# Side-chain preferences of a minibinder against 5-carboxymethyl-2-hydroxymuconate isomerase

The target is 5-carboxymethyl-2-hydroxymuconate isomerase from Shewanella.

Target sequence: MPHFIVDCSEEILVSHSVETILKYLHQVANNTKLFDESDIKVRINPFKTFLVGNKKQPFIHVFAHIMEGRTDEEKTNLSTLMVKRLSMMFPVVEYISMNIVDFNKTGYVNLVLLHAEAEQKKVITTPVGEKPETVKEGTAAVEATQVEPASTSQGSTKGTA

Starting binder sequence: NPELDELDRQFGIAFQAMEDLQDAFDNSGDKSEAARADFQSRYAALKAEGVSLQRQIMRIKSQ

Predicted starting complex, target first:
Amino acid sequence: MPHFIVDCSEEILVSHSVETILKYLHQVANNTKLFDESDIKVRINPFKTFLVGNKKQPFIHVFAHIMEGRTDEEKTNLSTLMVKRLSMMFPVVEYISMNIVDFNKTGYVNLVLLHAEAEQKKVITTPVGEKPETVKEGTAAVEATQVEPASTSQGSTKGTA
Amino acid sequence: NPELDELDRQFGIAFQAMEDLQDAFDNSGDKSEAARADFQSRYAALKAEGVSLQRQIMRIKSQ
């Protein structure tokens, strides 16, 4: 379920194709092992009109949105690796940055979660109500590790850092 | 375009060298001021090469 959205000055696309940039962003995110690879979403918004420090200077910023539950160390490692990789790909660009914002599990829905909720509500347990286990949800409630056959049947996340 | 292909190849080498240098420093046990200064100096040289190459690439592609 993680989203990596690049806002940038359009001129950076002269030196590398969009496909190449998005492939490297995907690789960095995937290599952290914080996410299921199939859930990683990357996209880019090039801007023709912009100012940096009140001047037309090239820039790259990555907005990352991930499910809550990763540690500050895991997040800092992810953003550090992304900014380092972009700095090496675009040595002419001085202004490169990234932030990470957690999605609250409350209010987040995707089709996997929607189907899991529908299955739970079919259980006649009005007095017992509850719940839940986790299905593939894009990321993991308590976070996932991706390729862990032992406990990666979706639906969870792993430790820190 | 043979000139552009050669510049892209050279940039790829510089890009990989910066990655390798960063990785070697990150995995090094020596984080002294001297080691950091050496890393910074070598990285700056590779970055300057990368800047020169990327400017030439952008010039050819942008007309």
């Amino acid at each position: 379920m993680p989203h990596f959205i690049v806002d940038c000055s359009e001129e950076i696309l002269v030196s590398h194709s969009v496909e190449t940039i998005l492939k490297y962003l995907h690789q960095v995110a995937n290599n952290t092992k914080l996410f299921d690879e199939s859930d990683i979403k990357v996209r880019i918004n090039p801007f023709k009109t912009f100012l940096v420090g009140n001047k037309k200077q090239p820039f790259i910023h990555v907005f990352a949105h991930i499910m809550e539950g990763r540690t500050d160390e895991e997040k800092t490692n992810l953003s550090t690796l992304m900014v380092k990789r972009l700095s090496m790909m675009f040595p002419v660009v001085e202004y490169i940055s990234m932030n990470i914002v957690d999605f609250n599990k409350t209010g987040y829905v995707n089709l996997v979660l929607l189907h899991a909720e529908a299955e739970q509500k079919k259980v006649i347990t009005t007095p017992v109500g509850e719940k839940p286990e986790t299905v593939k949800e894009g990321t993991a409630a308590v976070e996932a590790t991706q390729v862990e056959p032992a406990s990666t049947s979706q639906g969870s996340t792993k430790g820190t850092a | 375009n043979p000139e552009l292909d050669e510049l892209d190849r050279q940039f790829g080498i510089a890009f990989q060298a910066m990655e390798d240098l960063q990785d070697a420093f990150d995995n090094s046990g020596d984080k002294s001021e001297a080691a950091r200064a050496d890393f910074q100096s070598r990285y700056a040289a590779l970055k300057a090469e990368g800047v020169s190459l990327q400017r030439q690439i952008m010039r050819i592609k942008s007309q």

All structures and effects on binding described here are computational predictions rather than measurements.

## Contacts along the target's R85 to V92 segment

Round 1 makes the swap Q54E in the binder's second helix, and predicted binding is preserved. Like glutamine, the similarly shaped glutamate hydrogen-bonds to target S15 and lies against P91 and V92. Its backbone hydrogen bond moves from target M89 to V92, and it also reaches F90. These rearrangements bring no clear advantage, so the starting design remains the baseline, the best design so far.

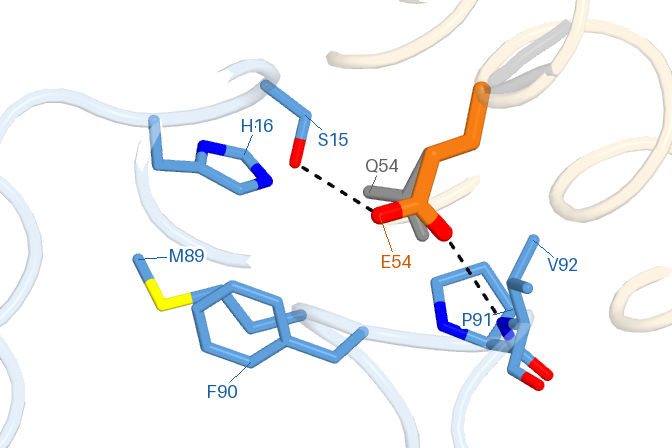
Q54E is shown with the old side chain in gray, the new one in orange, and target S15, H16 and M89 to V92 in blue. Only one of the repeated predictions is pictured each time, with dashes for its possible hydrogen bonds; a bond that most other predictions lack is treated as absent in the text.

Introduced into the first helix in round 2, F15I is a large setback for predicted binding. The phenylalanine rests against target Y24, R85, M88 and M89, whereas the variant cannot be placed reliably on the target. A shorter, branched side chain probably cannot span this largely nonpolar patch as the ring does. F15 stays.

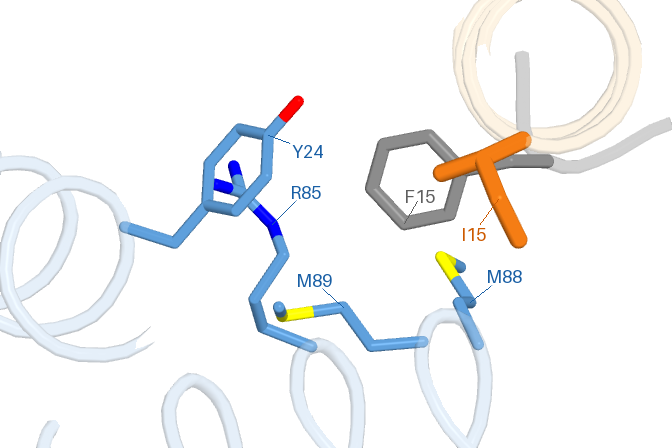
F15I is shown beside target Y24, R85, M88 and M89.

Under V51A, the second-helix swap of round 3, interaction with the target is predicted to be favoured. Alanine touches target P91 and V92 just as valine does. Elsewhere, binder Y43 reaches target M88, and binder K47 and Q54 gain hydrogen bonds to target S87 and the V92 backbone respectively, although binder D26 loses its salt bridge to target K84. The smaller residue may let the helix settle more snugly. V51A enters the baseline.

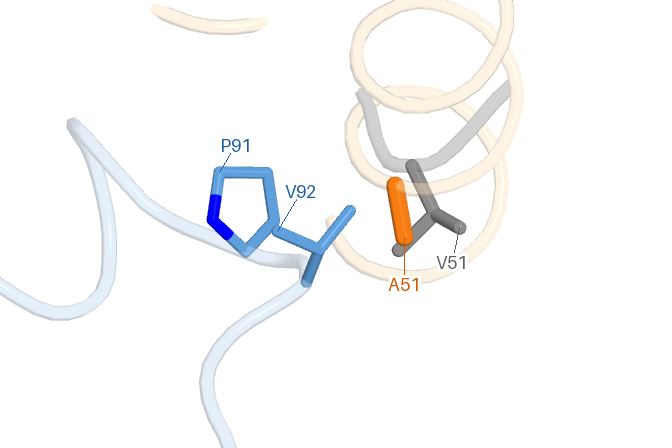
V51A is shown with target P91 and V92.

## Outlying positions and the central contact face

Round 4 tests A34Q in the second helix, and computed binding moves in neither direction. Neither side chain makes a lasting contact with the target, which probably explains why a longer, polar residue is tolerated. The swap is not kept.

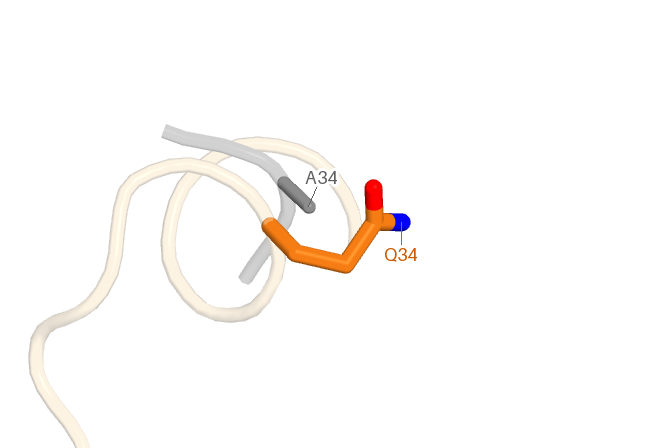
A34Q is shown with no target residue near enough to be drawn.

If F11K, M18S, A51K and K61F are made together, as in round 5, the binder is expected to bind far worse. In the baseline, binder F11 and A51 meet target P91, M18 meets target M88, and K61 meets target V14. The variant has no dependable binding mode. Putting two charges and a small polar residue against nonpolar surface is a plausible cause, but no single swap can be blamed. All four are discarded.

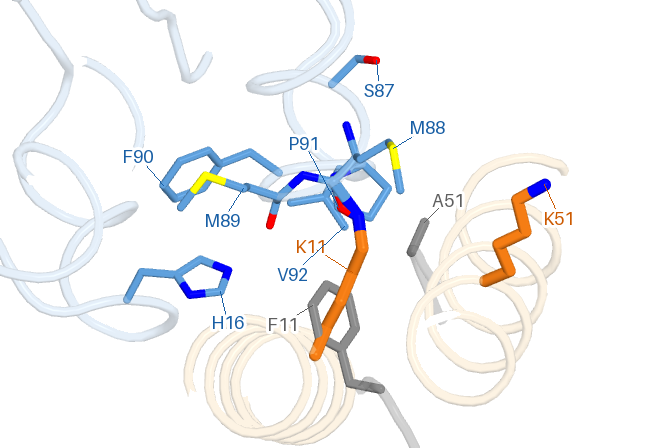
F11K and A51K are shown with target H16 and S87 to V92.

In round 6, modelled binding under K61M, near the end of the second helix, is preserved. Lysine both leans on target V14 and hydrogen-bonds to its backbone, while methionine retains only the nonpolar contact. The hydrogen bond thus appears dispensable, though small shifts elsewhere may compensate for it. The baseline keeps K61.

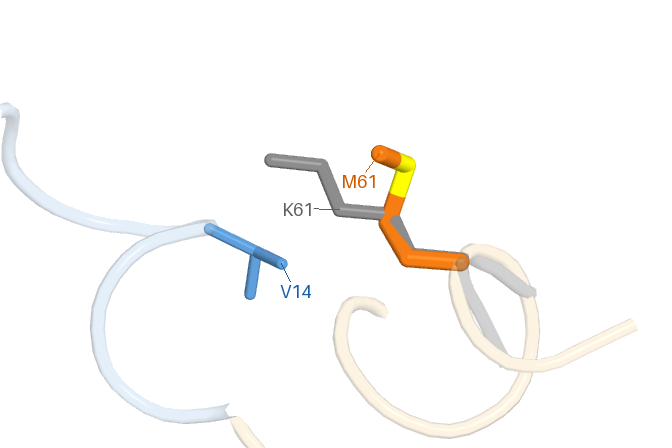
K61M is shown beside target V14, with the old binder laid onto the new pose.

Introduced together in round 7, F11R, F15Y, Y43N and R55H are a severe setback for predicted binding. The baseline's F11 touches target P91, its F15 and Y43 share target M88, and its R55 only grazes target V92. No trustworthy complex emerges for the variant. Making three aromatic positions more polar may spoil the contact face, but the individual effects cannot be separated. The baseline stands.

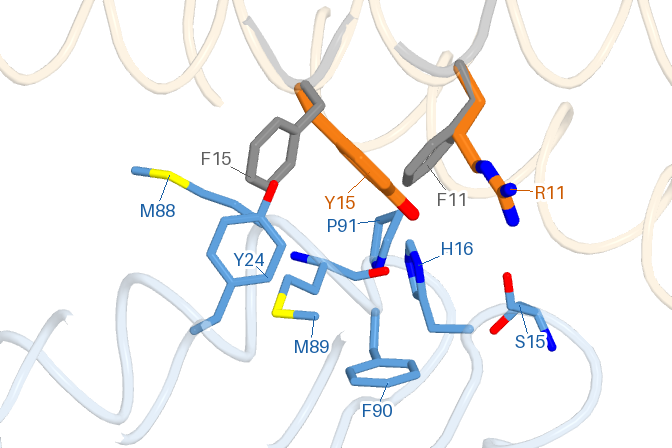
F15Y and F11R are shown near target H16, Y24, M88, M89 and P91, with the variant laid onto the earlier design's pose.

Under the round 8 combination of F11L, G50A, Q54R and M58L, interaction is predicted to be strongly disfavoured. Beforehand, binder Q54 hydrogen-bonds to target S15 and the backbone of M89 and V92, and binder M58 lies on target E11 and V14. Binder F11 and, marginally, G50 touch target P91. The variant's placement is too uncertain to assign contacts. Arginine may fit poorly among glutamine's partners, although the other swaps could matter as much. None is retained.

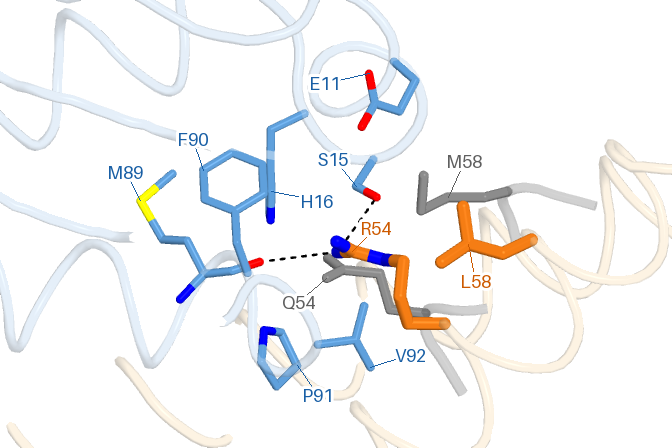
Q54R and M58L are shown with target E11, S15, H16 and M89 to V92.

## The first helix, opposite target S15, M88 and P91

Round 9 tests F11I alone, and predicted binding moves sharply downward. The phenylalanine lies against target P91, and with isoleucine the binder finds no convincing position. Aromatic rings stack well on proline, so the loss of that flat surface is a likely cause. Replacing F11 may therefore also contribute to the results of rounds 5, 7 and 8. F11 is kept.

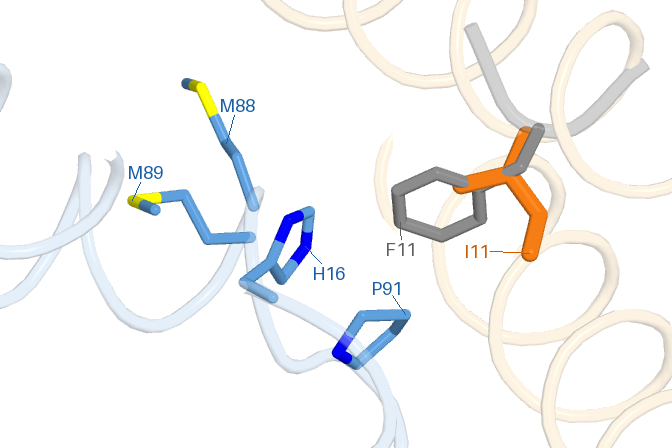
F11I is shown with target H16, M88, M89 and P91, with the variant laid onto the earlier design's pose.

If D8H is made, as in round 10, the binder is expected to bind better. Aspartate has no steady partner, and histidine merely brushes target V14 and S15. However, binder F11 now reaches target S15 and H16, and binder F15 trades target R85 for H16, while the second helix loses some contact with target V14. The benefit may be indirect, arising from how the two phenylalanines sit. D8H joins V51A in the baseline.

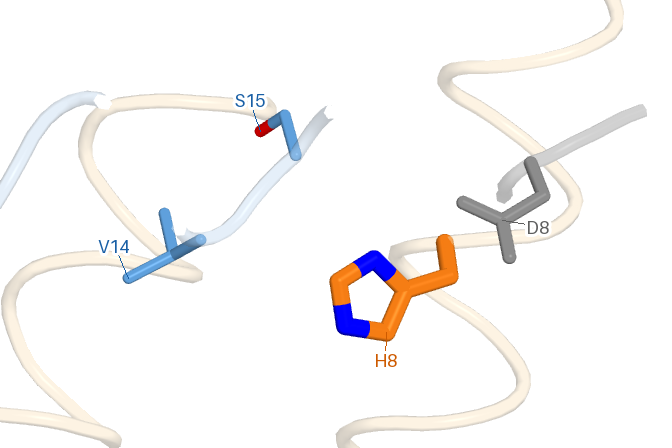
D8H is shown beside target V14 and S15.

In round 11, computed binding under M18A is greatly impaired. Alanine still touches target M88, but binder E19 loses its contact with that residue, and binder F11 and F15 part from target S15 and H16 respectively. A methyl group probably fills too little of the space that methionine occupies, unsettling its neighbours. M18 stays.

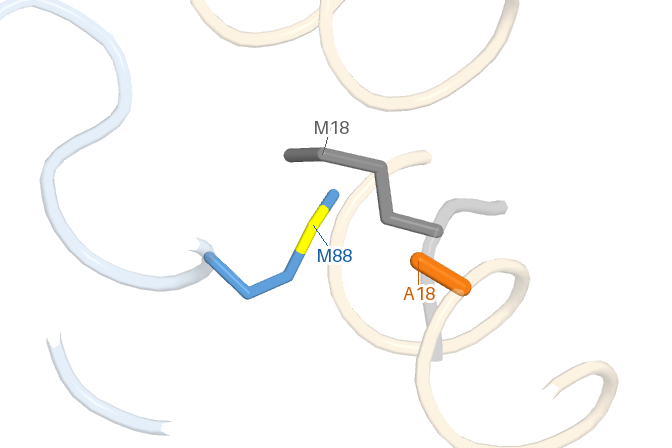
M18A is shown with target M88.

## The interface rim at target V14, R85 and S87

Introduced in round 12, K61Y is a neutral change for predicted binding. Tyrosine rests on target V14 as lysine does, while binder M58 gains target P58 and binder F11 loses target S15. Together with round 6, this suggests that position 61 accepts quite different side chains that offer some nonpolar surface. The baseline is unchanged.

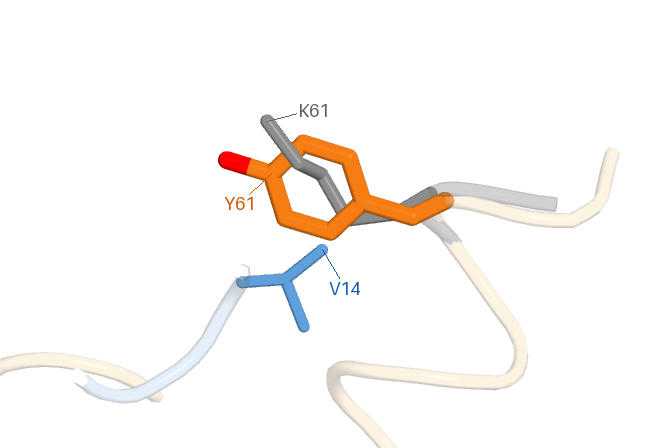
K61Y is shown with target V14.

Under I13E, E19M, A51V and R59I in round 13, interaction is predicted to be disfavoured. Binder positions 13 and 59 have no stable target contact before or after. Methionine at 19 lies against target Y24 and R85 but cannot form glutamate's salt bridge to R85. Valine at 51 still touches target P91 and V92, yet binder K47 loses the hydrogen bond to target S87 gained in round 3. Either the missing charge or the restored bulk could be responsible, and the set is dropped.

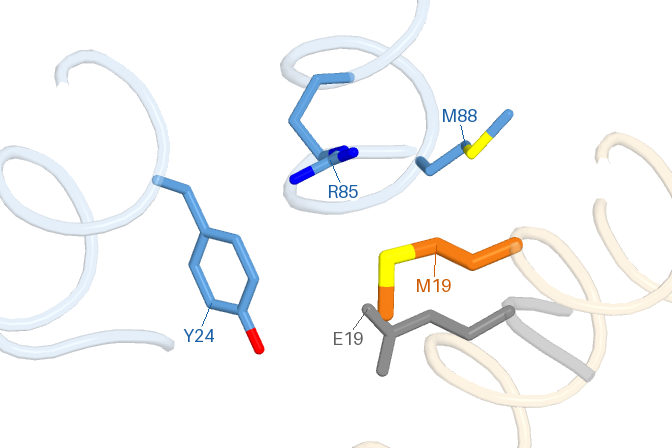
E19M is shown with target Y24, R85 and M88.

Round 14 tests K47M in the second helix, and modelled binding moves downward. Methionine touches target S87 and P91 but cannot donate lysine's hydrogen bond to S87. Binder F11 and F15 also lose contact with target H16. The polar tip of lysine may help hold the binder in register, so that a chain of similar length is not enough. K47 is retained.

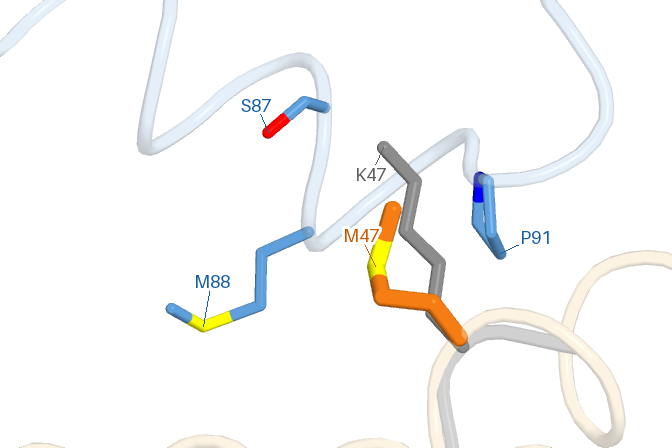
K47M is shown with target S87, M88 and P91.

If A34Q, R55Y, R59I and K61M are made in the second helix, as in round 15, the binder is expected to bind better. Tyrosine takes over from arginine against target V92, and methionine from lysine against target V14, while positions 34 and 59 still lack steady partners. Binder M58 regains target V14, but binder A51 and Q54 lose packing against target V92 and S15 respectively.

Replacing positive charges near two valines may suit this nonpolar edge, although the contacts do not clearly explain the gain. A34Q and K61M are each neutral on an earlier baseline, and neither R55Y nor R59I is tested alone, so the credit belongs to the set. All four enter the baseline.

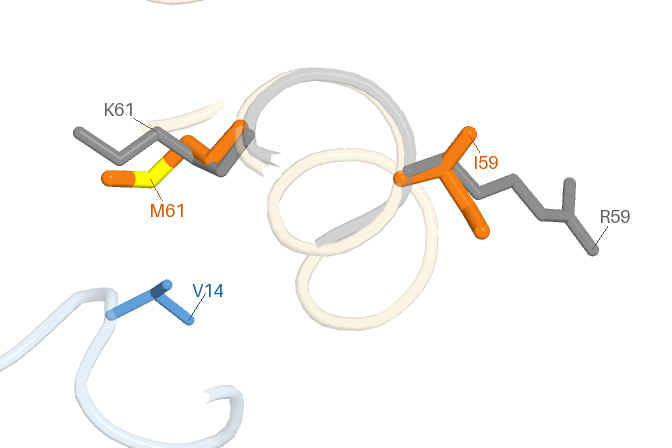
K61M and R59I are shown with target V14.

## Packing against target M88 and P91

In round 16, predicted binding under M18F is greatly impaired. The ring keeps methionine's contact with target M88, but the second helix's contacts change: binder Q54 trades packing on target P91 for S15, binder M58 leaves target V14, and binder A51 regains target V92. Since alanine also fares badly, the site seems to need the length and flexibility of methionine. M18 stays.

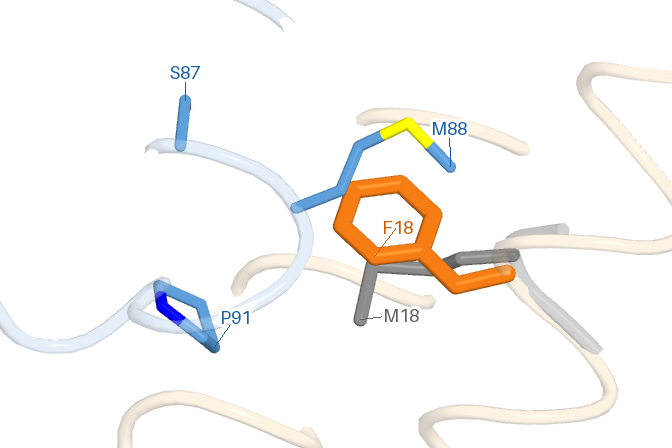
M18F is shown with target S87, M88 and P91.

Introduced in round 17, A51Y is a major setback for computed binding. Tyrosine touches target V92 as well as P91, where alanine touches only P91, so the contacts alone do not explain the loss. Given the advantage of alanine over valine, a large ring probably crowds the helix against this target loop. The swap is rejected.

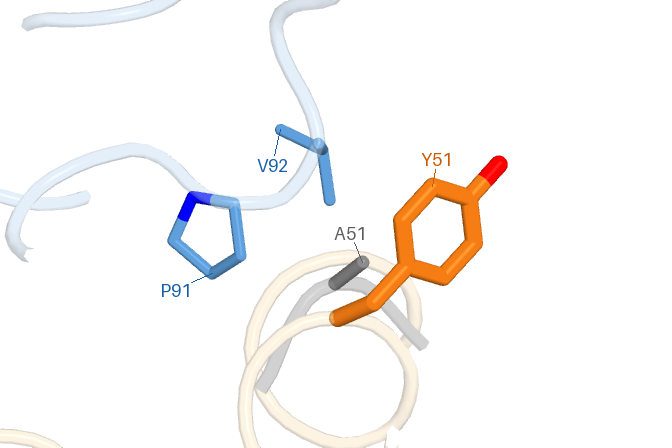
A51Y is shown with target P91 and V92.

Under A51S in round 18, interaction is predicted to be essentially unaffected. Serine keeps alanine's contact with target P91 and adds a hydrogen bond to its backbone. That bond may only repay the cost of taking a hydroxyl out of water, and small size appears to be what matters here. The baseline keeps A51.

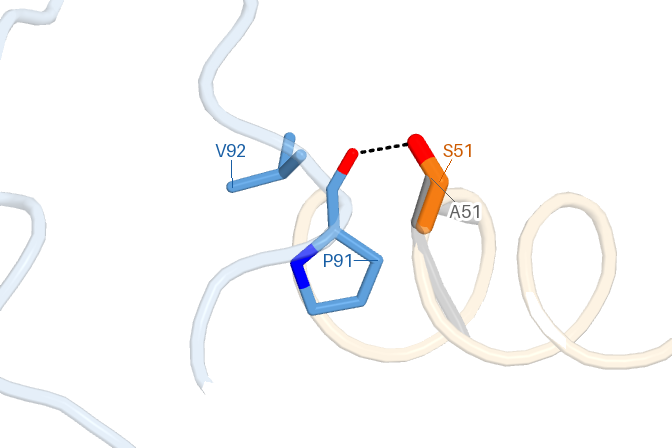
A51S is shown with target P91 and V92.

## The assembled interface

The best design is that of round 15, carrying D8H, A34Q, V51A, R55Y, R59I and K61M. It is predicted to bind far better than the starting design, and its interface is modelled with confidence.

Final binder sequence: NPELDELHRQFGIAFQAMEDLQDAFDNSGDKSEQARADFQSRYAALKAEGASLQYQIMIIMSQ

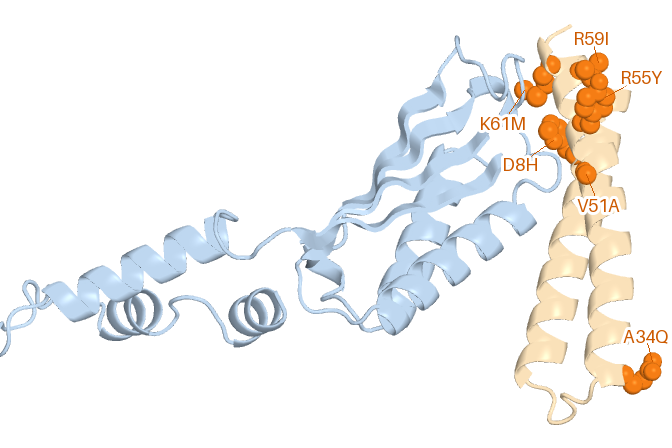
The final complex shows the target in pale blue, the binder in pale orange, and side chains that differ from the start as orange spheres.

The predictions favour a binder that covers the target's nonpolar M88, M89 and P91 with closely fitted side chains. On the first helix, this means phenylalanine at 11 and 15 and a flexible methionine at 18. On the second, it means a small residue at 51, alanine or serine, opposite target P91.

Around that core, the favoured design keeps lysine at 47 for its hydrogen bond to target S87, and glutamine at 54 for target S15 and the nearby backbone, with glutamate tolerated in the starting design. It also retains the salt bridge from binder E19 to target R85, though its value is not isolated. At the edges, histidine is preferred to aspartate at 8, position 61 accepts lysine, methionine or tyrosine, and a less charged end to the second helix is favoured as part of a combined change.

The changes to avoid, by these predictions, are isoleucine in place of either phenylalanine, a much smaller or an aromatic residue at 18, bulk at 51, and loss of the hydrogen-bond donor at 47. Hydrophobic character alone appears insufficient at the centre of this interface, where size and shape must also match.